# Fitting a nanobody to a POTRA domain

The surface this nanobody covers, on a POTRA domain-containing protein from Burkholderiales, consists mainly of an exposed strand and the loops beside it. It offers backbone hydrogen bonds next to a patch of hydrophobic side chains.

Target sequence: MRQTEQMMRQSQMQRSSQMREALPPAMVMSESTLLTVQVFKFSGNQLFTAEQLQSVVAGYANRPLNQHDLKHLTDAVSAAYRQAGWLVQAYIPRQDLSNGEITVQVIESIPPNKSLR

Starting nanobody: DVQLVESGGGLVQPGGSLRLSCAASGFTFSSYAMGWFRQAPGKEREFIGAIDSDGGLTFYAVSEWGRFTISRDNSKNTLYLQMNSLRPEDTAVYYCAAAREIYLDNEDDYDYWGQGTLVTVSS

Backbone model:
């Protein structure tokens, strides 16, 4: 029990640490900028389809958004997962915006502060 | 050789409107994000707004609050800035710029710059 639990904890921490180091940092908008996006994309979402997540964030498309609005957007994604029983991280990574799309990154394999049953 | 040529500047009364154009040549316009900047005398250049290569993403400085609209016509290789409700504080030289990649309002992302067009808002 303790040995198996310790091994699982170490493996999970190692994978989580490697994932965080491999992903870009969060996009940070200045307070002086508004962003309007026609299309949101998702990455890392295995438990929900892109269509399901797009419906969650539909109210954010095609209107000016500040940093606070983007935080609300990623919180809405996380909340949808939480309602389904999952604790995940969702964020908007720093990314090239020249293609007209914003990708929201979902991390479904977040190391818990507490064990899942 | 790459060229960006702004036009449409001039003298306008407060509350008036102007439409600036930026004609692009020498590169594949539809592959570039485009931005507008301005510089008033004695001030640093400031970001106005930007548009992605096909128009699906725009971002603006908060100070322009719905007064300015960026659009592009890739069939004409032309970028536009519609400026409404102009104020004396909008008096500046306006520049267009082109970038292969953009990370929000960072002017260091822009590879090509126009020479600018002067907008004067005065009674």

Numbering is sequential along each chain, with no antibody scheme. The binder's CDR2 and adjoining framework run along target residues Ser32 to Gln38, while CDR2 and CDR3 share the target loop from Arg94 to Gly100.

All structures, and all verdicts on whether binding rises, falls or holds, are computed rather than measured. Each candidate is made from, and ranked against, the best design so far.

## Around the target's Asp96 to Gly100 stretch

What's the likely effect of Arg100Tyr, Glu101Asp and Ile102Leu in the binder's CDR3?

Prediction: no real change, so the starting design stays. Binder positions 100 and 102 hydrogen-bond through their backbones, which the new residues preserve. Asp101 still puts a negative charge beside target Asp96, and Leu102 stops packing against target Leu97.

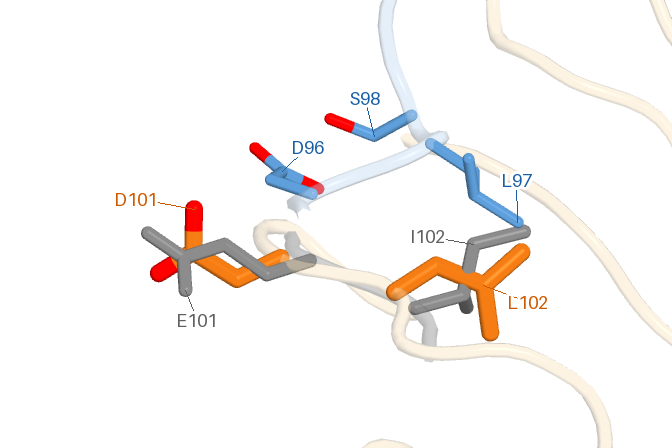
Ile102Leu and Glu101Asp near target Asp96, Leu97 and Ser98, with old side chains gray, new ones orange and target residues blue. Each close-up shows one of several predicted models, with close polar atoms joined by dashes; some don't hold up in repeat predictions, and the text doesn't count them.

Does binding survive Asp52Glu in CDR2 intact?

Prediction: no, it weakens sharply. Asp52 lies against target Ser98, Asn99 and Gly100, hydrogen-bonding to the Gly100 backbone. The glutamate variant cannot be placed reliably, perhaps because an extra methylene crowds this turn.

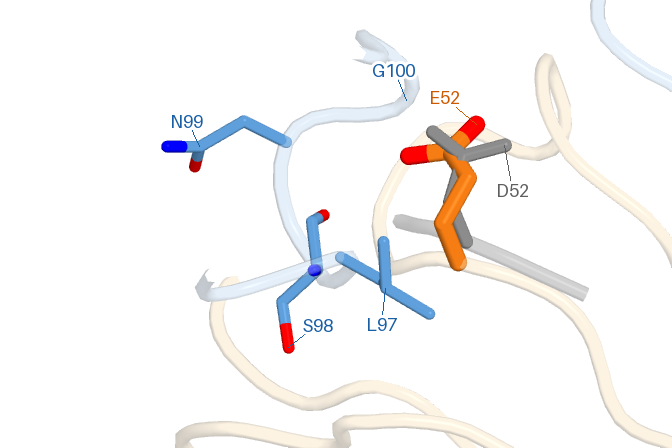
Asp52Glu beside target Leu97 to Gly100.

Does the CDR2 variant Asp54Thr lose affinity for the target?

Prediction: no, it gains affinity, and Thr54 is carried forward. Asp54 only grazes target Asn99, and threonine grazes both Asn99 and Gly100. Such light contacts don't explain the gain.

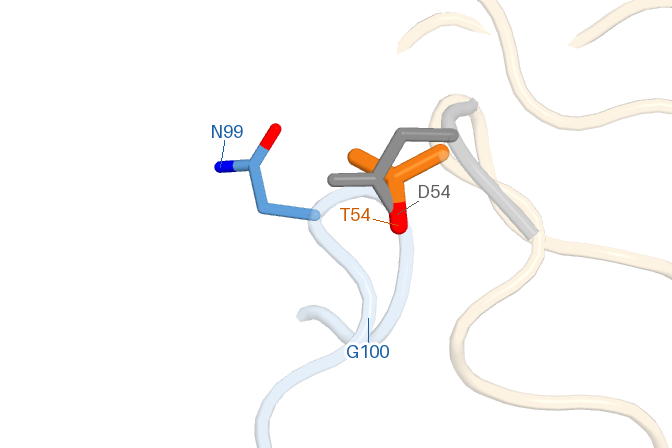
Asp54Thr beside target Asn99 and Gly100.

What should we expect from Asp52Lys, Leu57Met and Phe59Val together?

Prediction: a large loss in binding. Before these CDR2 swaps, Leu57 nestles among target Leu35, Val37, Leu97, Gly100 and Ile102, and Phe59 covers target Thr33 and Leu35. Afterwards no dependable complex emerges, and no single swap can be blamed.

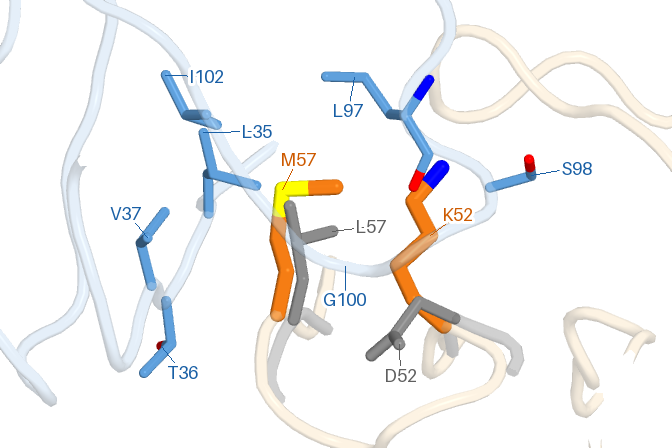
Leu57Met and Asp52Lys among target Leu35, Val37, Leu97 and Ser98.

Does binding come through Glu101Asn in CDR3 intact?

Prediction: yes, about unchanged, so the binder keeps Glu101. Asparagine replaces the like-charge pairing with target Asp96 by a hydrogen bond. That looks favorable, but competition from water may leave little net benefit.

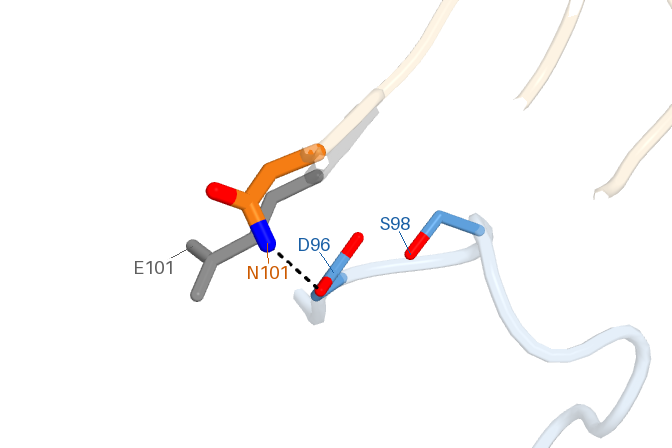
Glu101Asn near target Asp96 and Ser98.

Does Arg100Phe cost the binder affinity?

Prediction: no, affinity is preserved, though Arg100 stays. Both residues reach target Ser98 through a backbone hydrogen bond, as tyrosine does, suggesting that this side chain matters little.

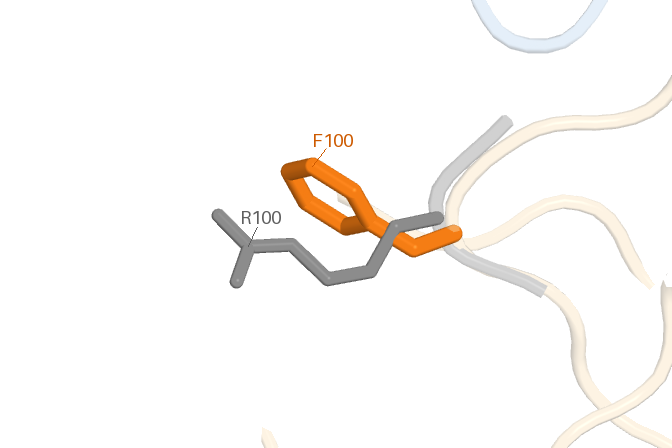
Arg100Phe, with no target residue close enough to draw.

## From target Met29 across to the Arg94 loop

What's the likely effect of Gly56Leu in CDR2 with Ile102Leu and Leu104Phe in CDR3?

Prediction: a gain in binding, and all three swaps join the best design so far. Leu104 touches target Met27, Met29 and Leu97, whereas the broader Phe104 lies against Met29, Thr33 and Leu35. Binder position 56 loses its backbone hydrogen bond with target Gln38, and Leu57 loses its packing against target Val37 and Ile102. Leu102 retains its backbone bonds. The new ring may outweigh the losses, but no candidate isolates it.

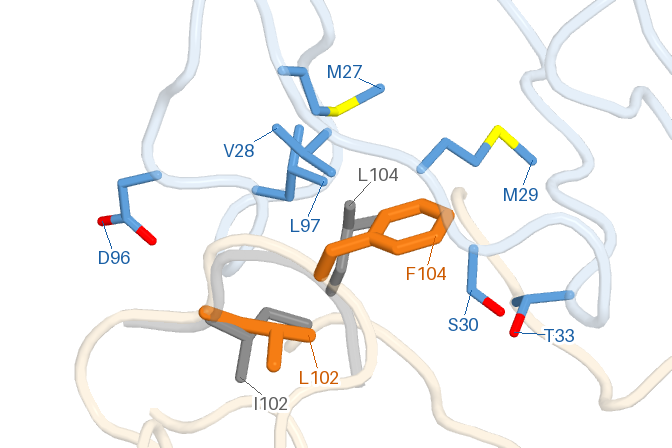
Leu104Phe and Ile102Leu near target Met27, Met29, Thr33 and Leu97.

Does binding survive Tyr103Asp in CDR3?

Prediction: no, it weakens greatly. Tyrosine spans target Arg94, Gln95 and Asp96, while aspartate holds only Arg94. Lost surface and another negative charge near Asp96 are both plausible causes.

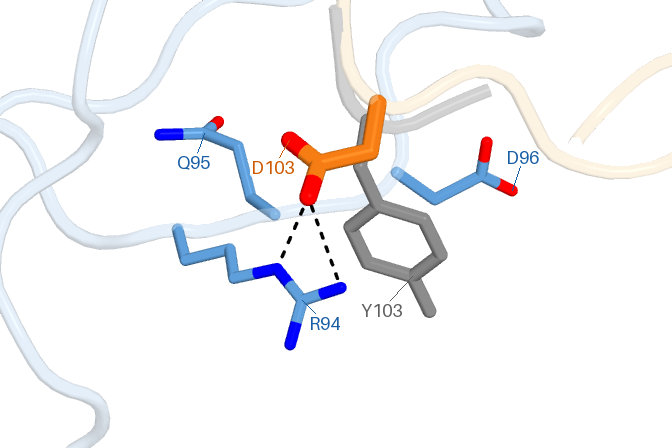
Tyr103Asp beside target Arg94, Gln95 and Asp96.

Does the binder lose affinity with Leu102Arg?

Prediction: yes, a great deal. Leu102 rests on target Ser98 while its backbone bonds to Asp96 and Leu97. Arginine might seem a natural partner for Asp96, yet the variant finds no convincing position on the target.

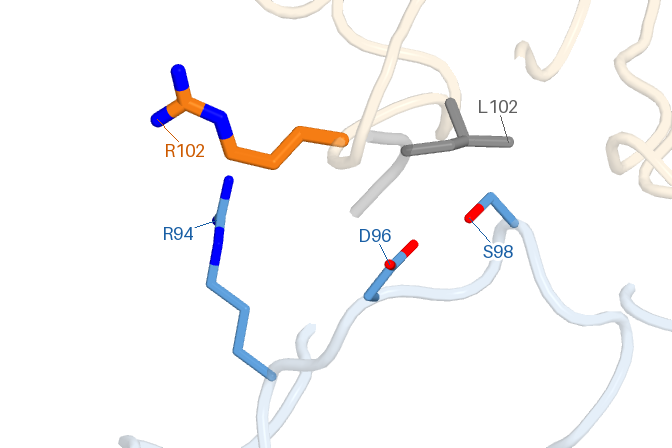
Leu102Arg near target Arg94, Asp96 and Ser98.

What is Asp52Asn likely to do in CDR2?

Prediction: weaken binding greatly. Asparagine trades the hydrogen bond to target Gly100's backbone for one to Ser98's, and packs only against Gly100. The amide brings a donor where aspartate has an acceptor, which may unsettle the fit. Removing the charge is apparently no help by itself.

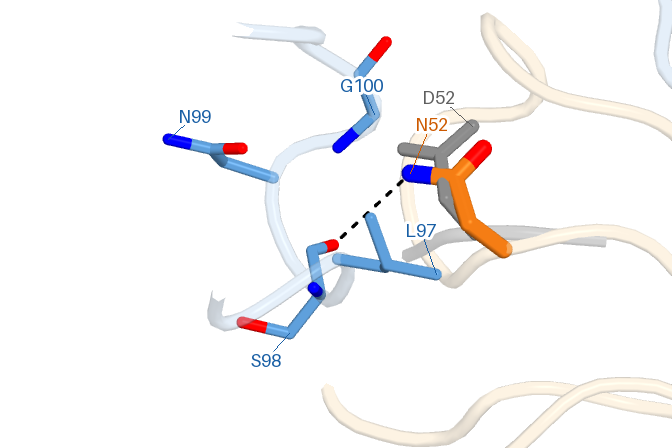
Asp52Asn beside target Leu97 to Gly100.

Does binding stay intact with Tyr103Leu?

Prediction: no, it weakens. The binder's leucine merely brushes target Gln95, Asp96 and Leu97, and the packing against Arg94 is gone. In this design, a smaller hydrophobic group seems unable to replace the ring's reach.

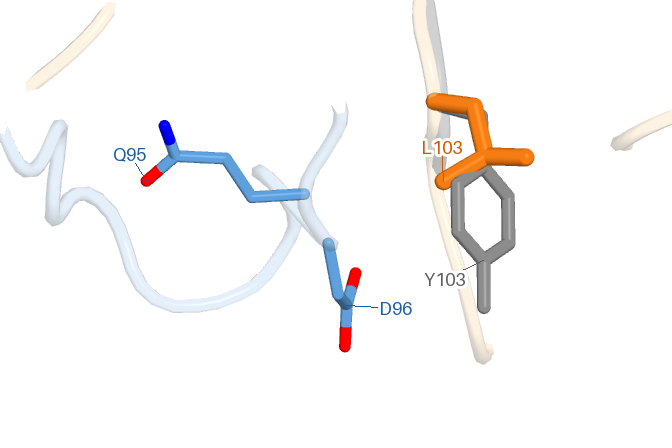
Tyr103Leu near target Gln95 and Asp96, with the old binder laid onto the new pose.

## The target strand and the neighboring loop

Does the variant with Leu57Tyr, Arg100Asn and Tyr103Ala lose affinity?

Prediction: yes, heavily, and its docking becomes uncertain. Tyrosine adds bulk where the binder's Leu57 meets target Leu35, Leu97 and Gly100, and alanine removes the ring at 103. Either could hurt, but the three swaps can't be separated.

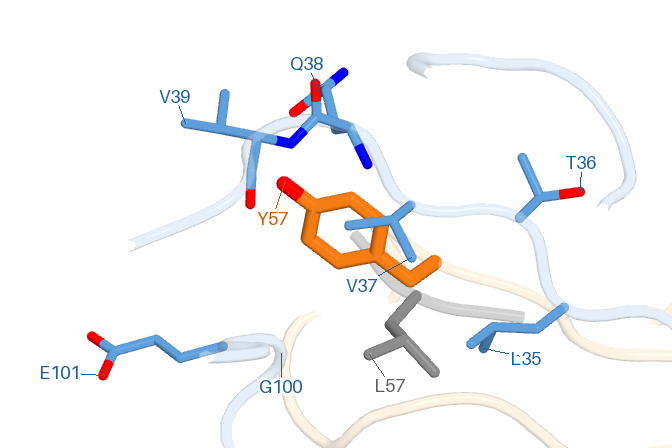
Leu57Tyr near target Leu35, Val37 and Gly100, with the variant laid onto the earlier design's pose.

What's the likely effect of Ser53Leu, Tyr103Thr and Asp105Ser?

Prediction: a large loss in binding. The binder's Ser53 hydrogen-bonds to the backbone of target Ser98, Asp105 bonds to target Thr33, and Tyr103 covers the target loop. Changing all three leaves no trustworthy arrangement from which to apportion the loss.

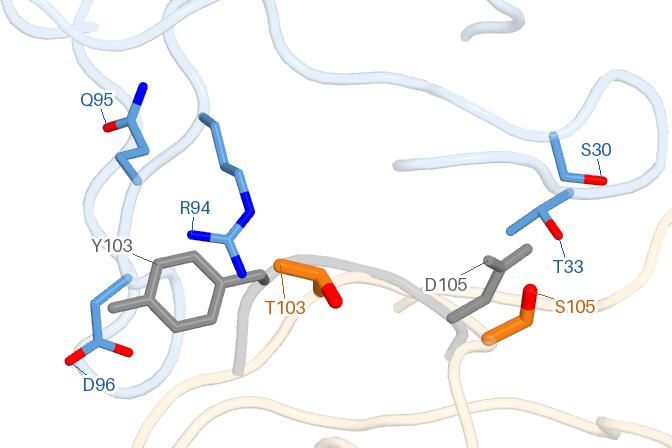
Tyr103Thr and Asp105Ser near target Thr33 and Arg94 to Asp96, with the variant laid onto the earlier design's pose.

Does binding withstand Leu57Phe in CDR2?

Prediction: no, it drops steeply. Phenylalanine keeps leucine's contacts with target Leu35, Leu97 and Gly100 and adds target Val37 and Ile102. The contacts don't explain the drop, though a rigid ring may fit this hollow poorly.

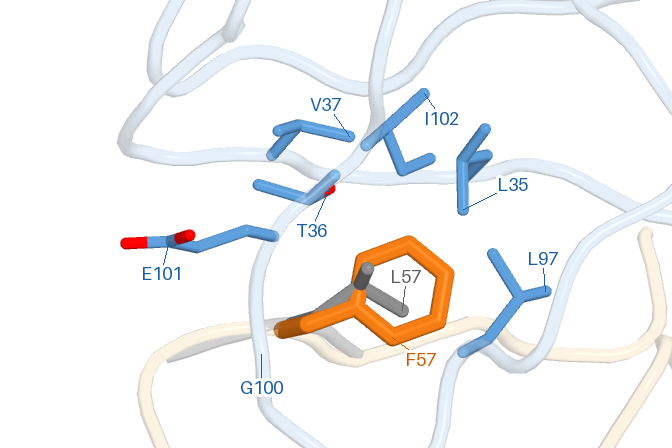
Leu57Phe among target Leu35, Val37, Leu97 and Ile102.

## Both sides of target Ser98

Does Leu102Lys in CDR3 cost affinity?

Prediction: yes, a large amount. The backbone bonds to target Asp96 and Leu97 vanish, and binder Ala33 and Asp52 stop packing against target Ser98. New hydrogen bonds from Tyr103 to target Arg94 and Gln95 don't compensate. Like arginine, this long, charged residue seems to disturb how the loop sits.

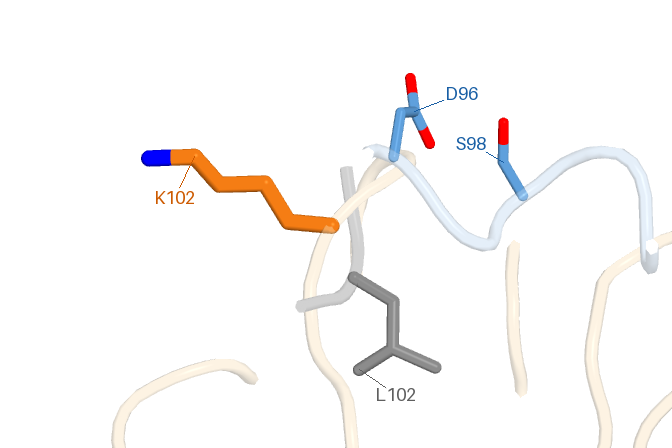
Leu102Lys near target Asp96 and Ser98.

What's the likely effect of Asp52Ser in CDR2?

Prediction: a large gain in binding, and Ser52 is carried forward. Serine gives up aspartate's hydrogen bond and only skims target Leu97 to Gly100, but its neighbors gain contacts. Thr54 bonds to the backbone of target Asn99, Leu56 meets target Val39, and Leu57 regains target Val37. Being smaller than every other residue tried here, serine may let CDR2 settle closer.

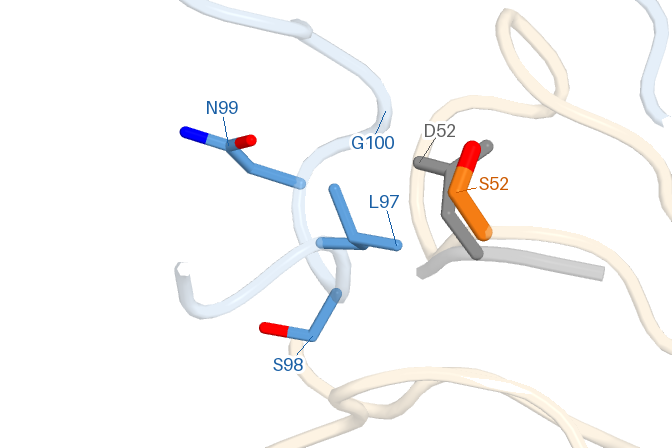
Asp52Ser beside target Leu97 to Gly100.

Does binding survive Glu101Asn, Tyr103Leu and Phe104His in CDR3?

Prediction: yes, roughly intact, and the best design so far stands. His104 makes no lasting target contact, but Asn101 removes the like charge beside target Asp96, Leu103 rests on target Gln95 and Asp96, and Leu102 picks up target Leu97. Since Tyr103Leu alone hurts an earlier design, its companions or Ser52 may offset it here.

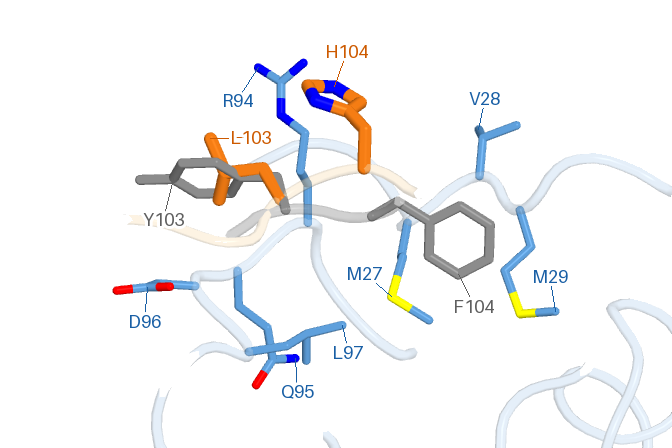
Phe104His and Tyr103Leu near target Met27 to Met29 and Arg94 to Leu97.

## The whole interface

The best design overall carries Asp52Ser, Asp54Thr, Gly56Leu, Ile102Leu and Leu104Phe. It is predicted to bind far better than the start, with a confidently modelled interface that includes the backbone bond from binder position 56 to target Gln38.

Final sequence: DVQLVESGGGLVQPGGSLRLSCAASGFTFSSYAMGWFRQAPGKEREFIGAISSTGLLTFYAVSEWGRFTISRDNSKNTLYLQMNSLRPEDTAVYYCAAARELYFDNEDDYDYWGQGTLVTVSS

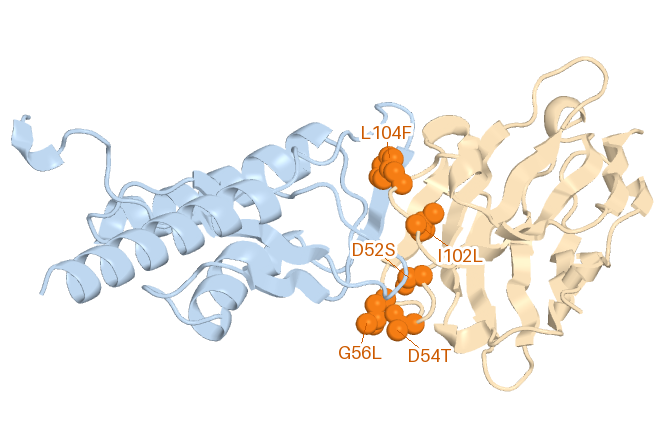
The final complex, with the target pale blue, the binder pale orange and side chains that differ from the start as orange spheres.

The predictions favor a binder that pairs backbones with the target, using positions 56, 58, 60 and 62 along the strand and its ends, and 53 and 102 on the loop. Around that frame, they favor a small serine at 52, threonine at 54, leucine at 57, leucine or isoleucine at 102, and tyrosine at 103. Leu56 and Phe104 add hydrophobic packing, though their support comes only from a combined swap. Binder positions 100 and 101 tolerate several side chains.

They disfavor glutamate or asparagine at 52, an aromatic ring at 57, long positive side chains at 102, and aspartate at 103. Above all, they favor side chains that appear to leave room for the binder to sit close around the target's Ser98 loop.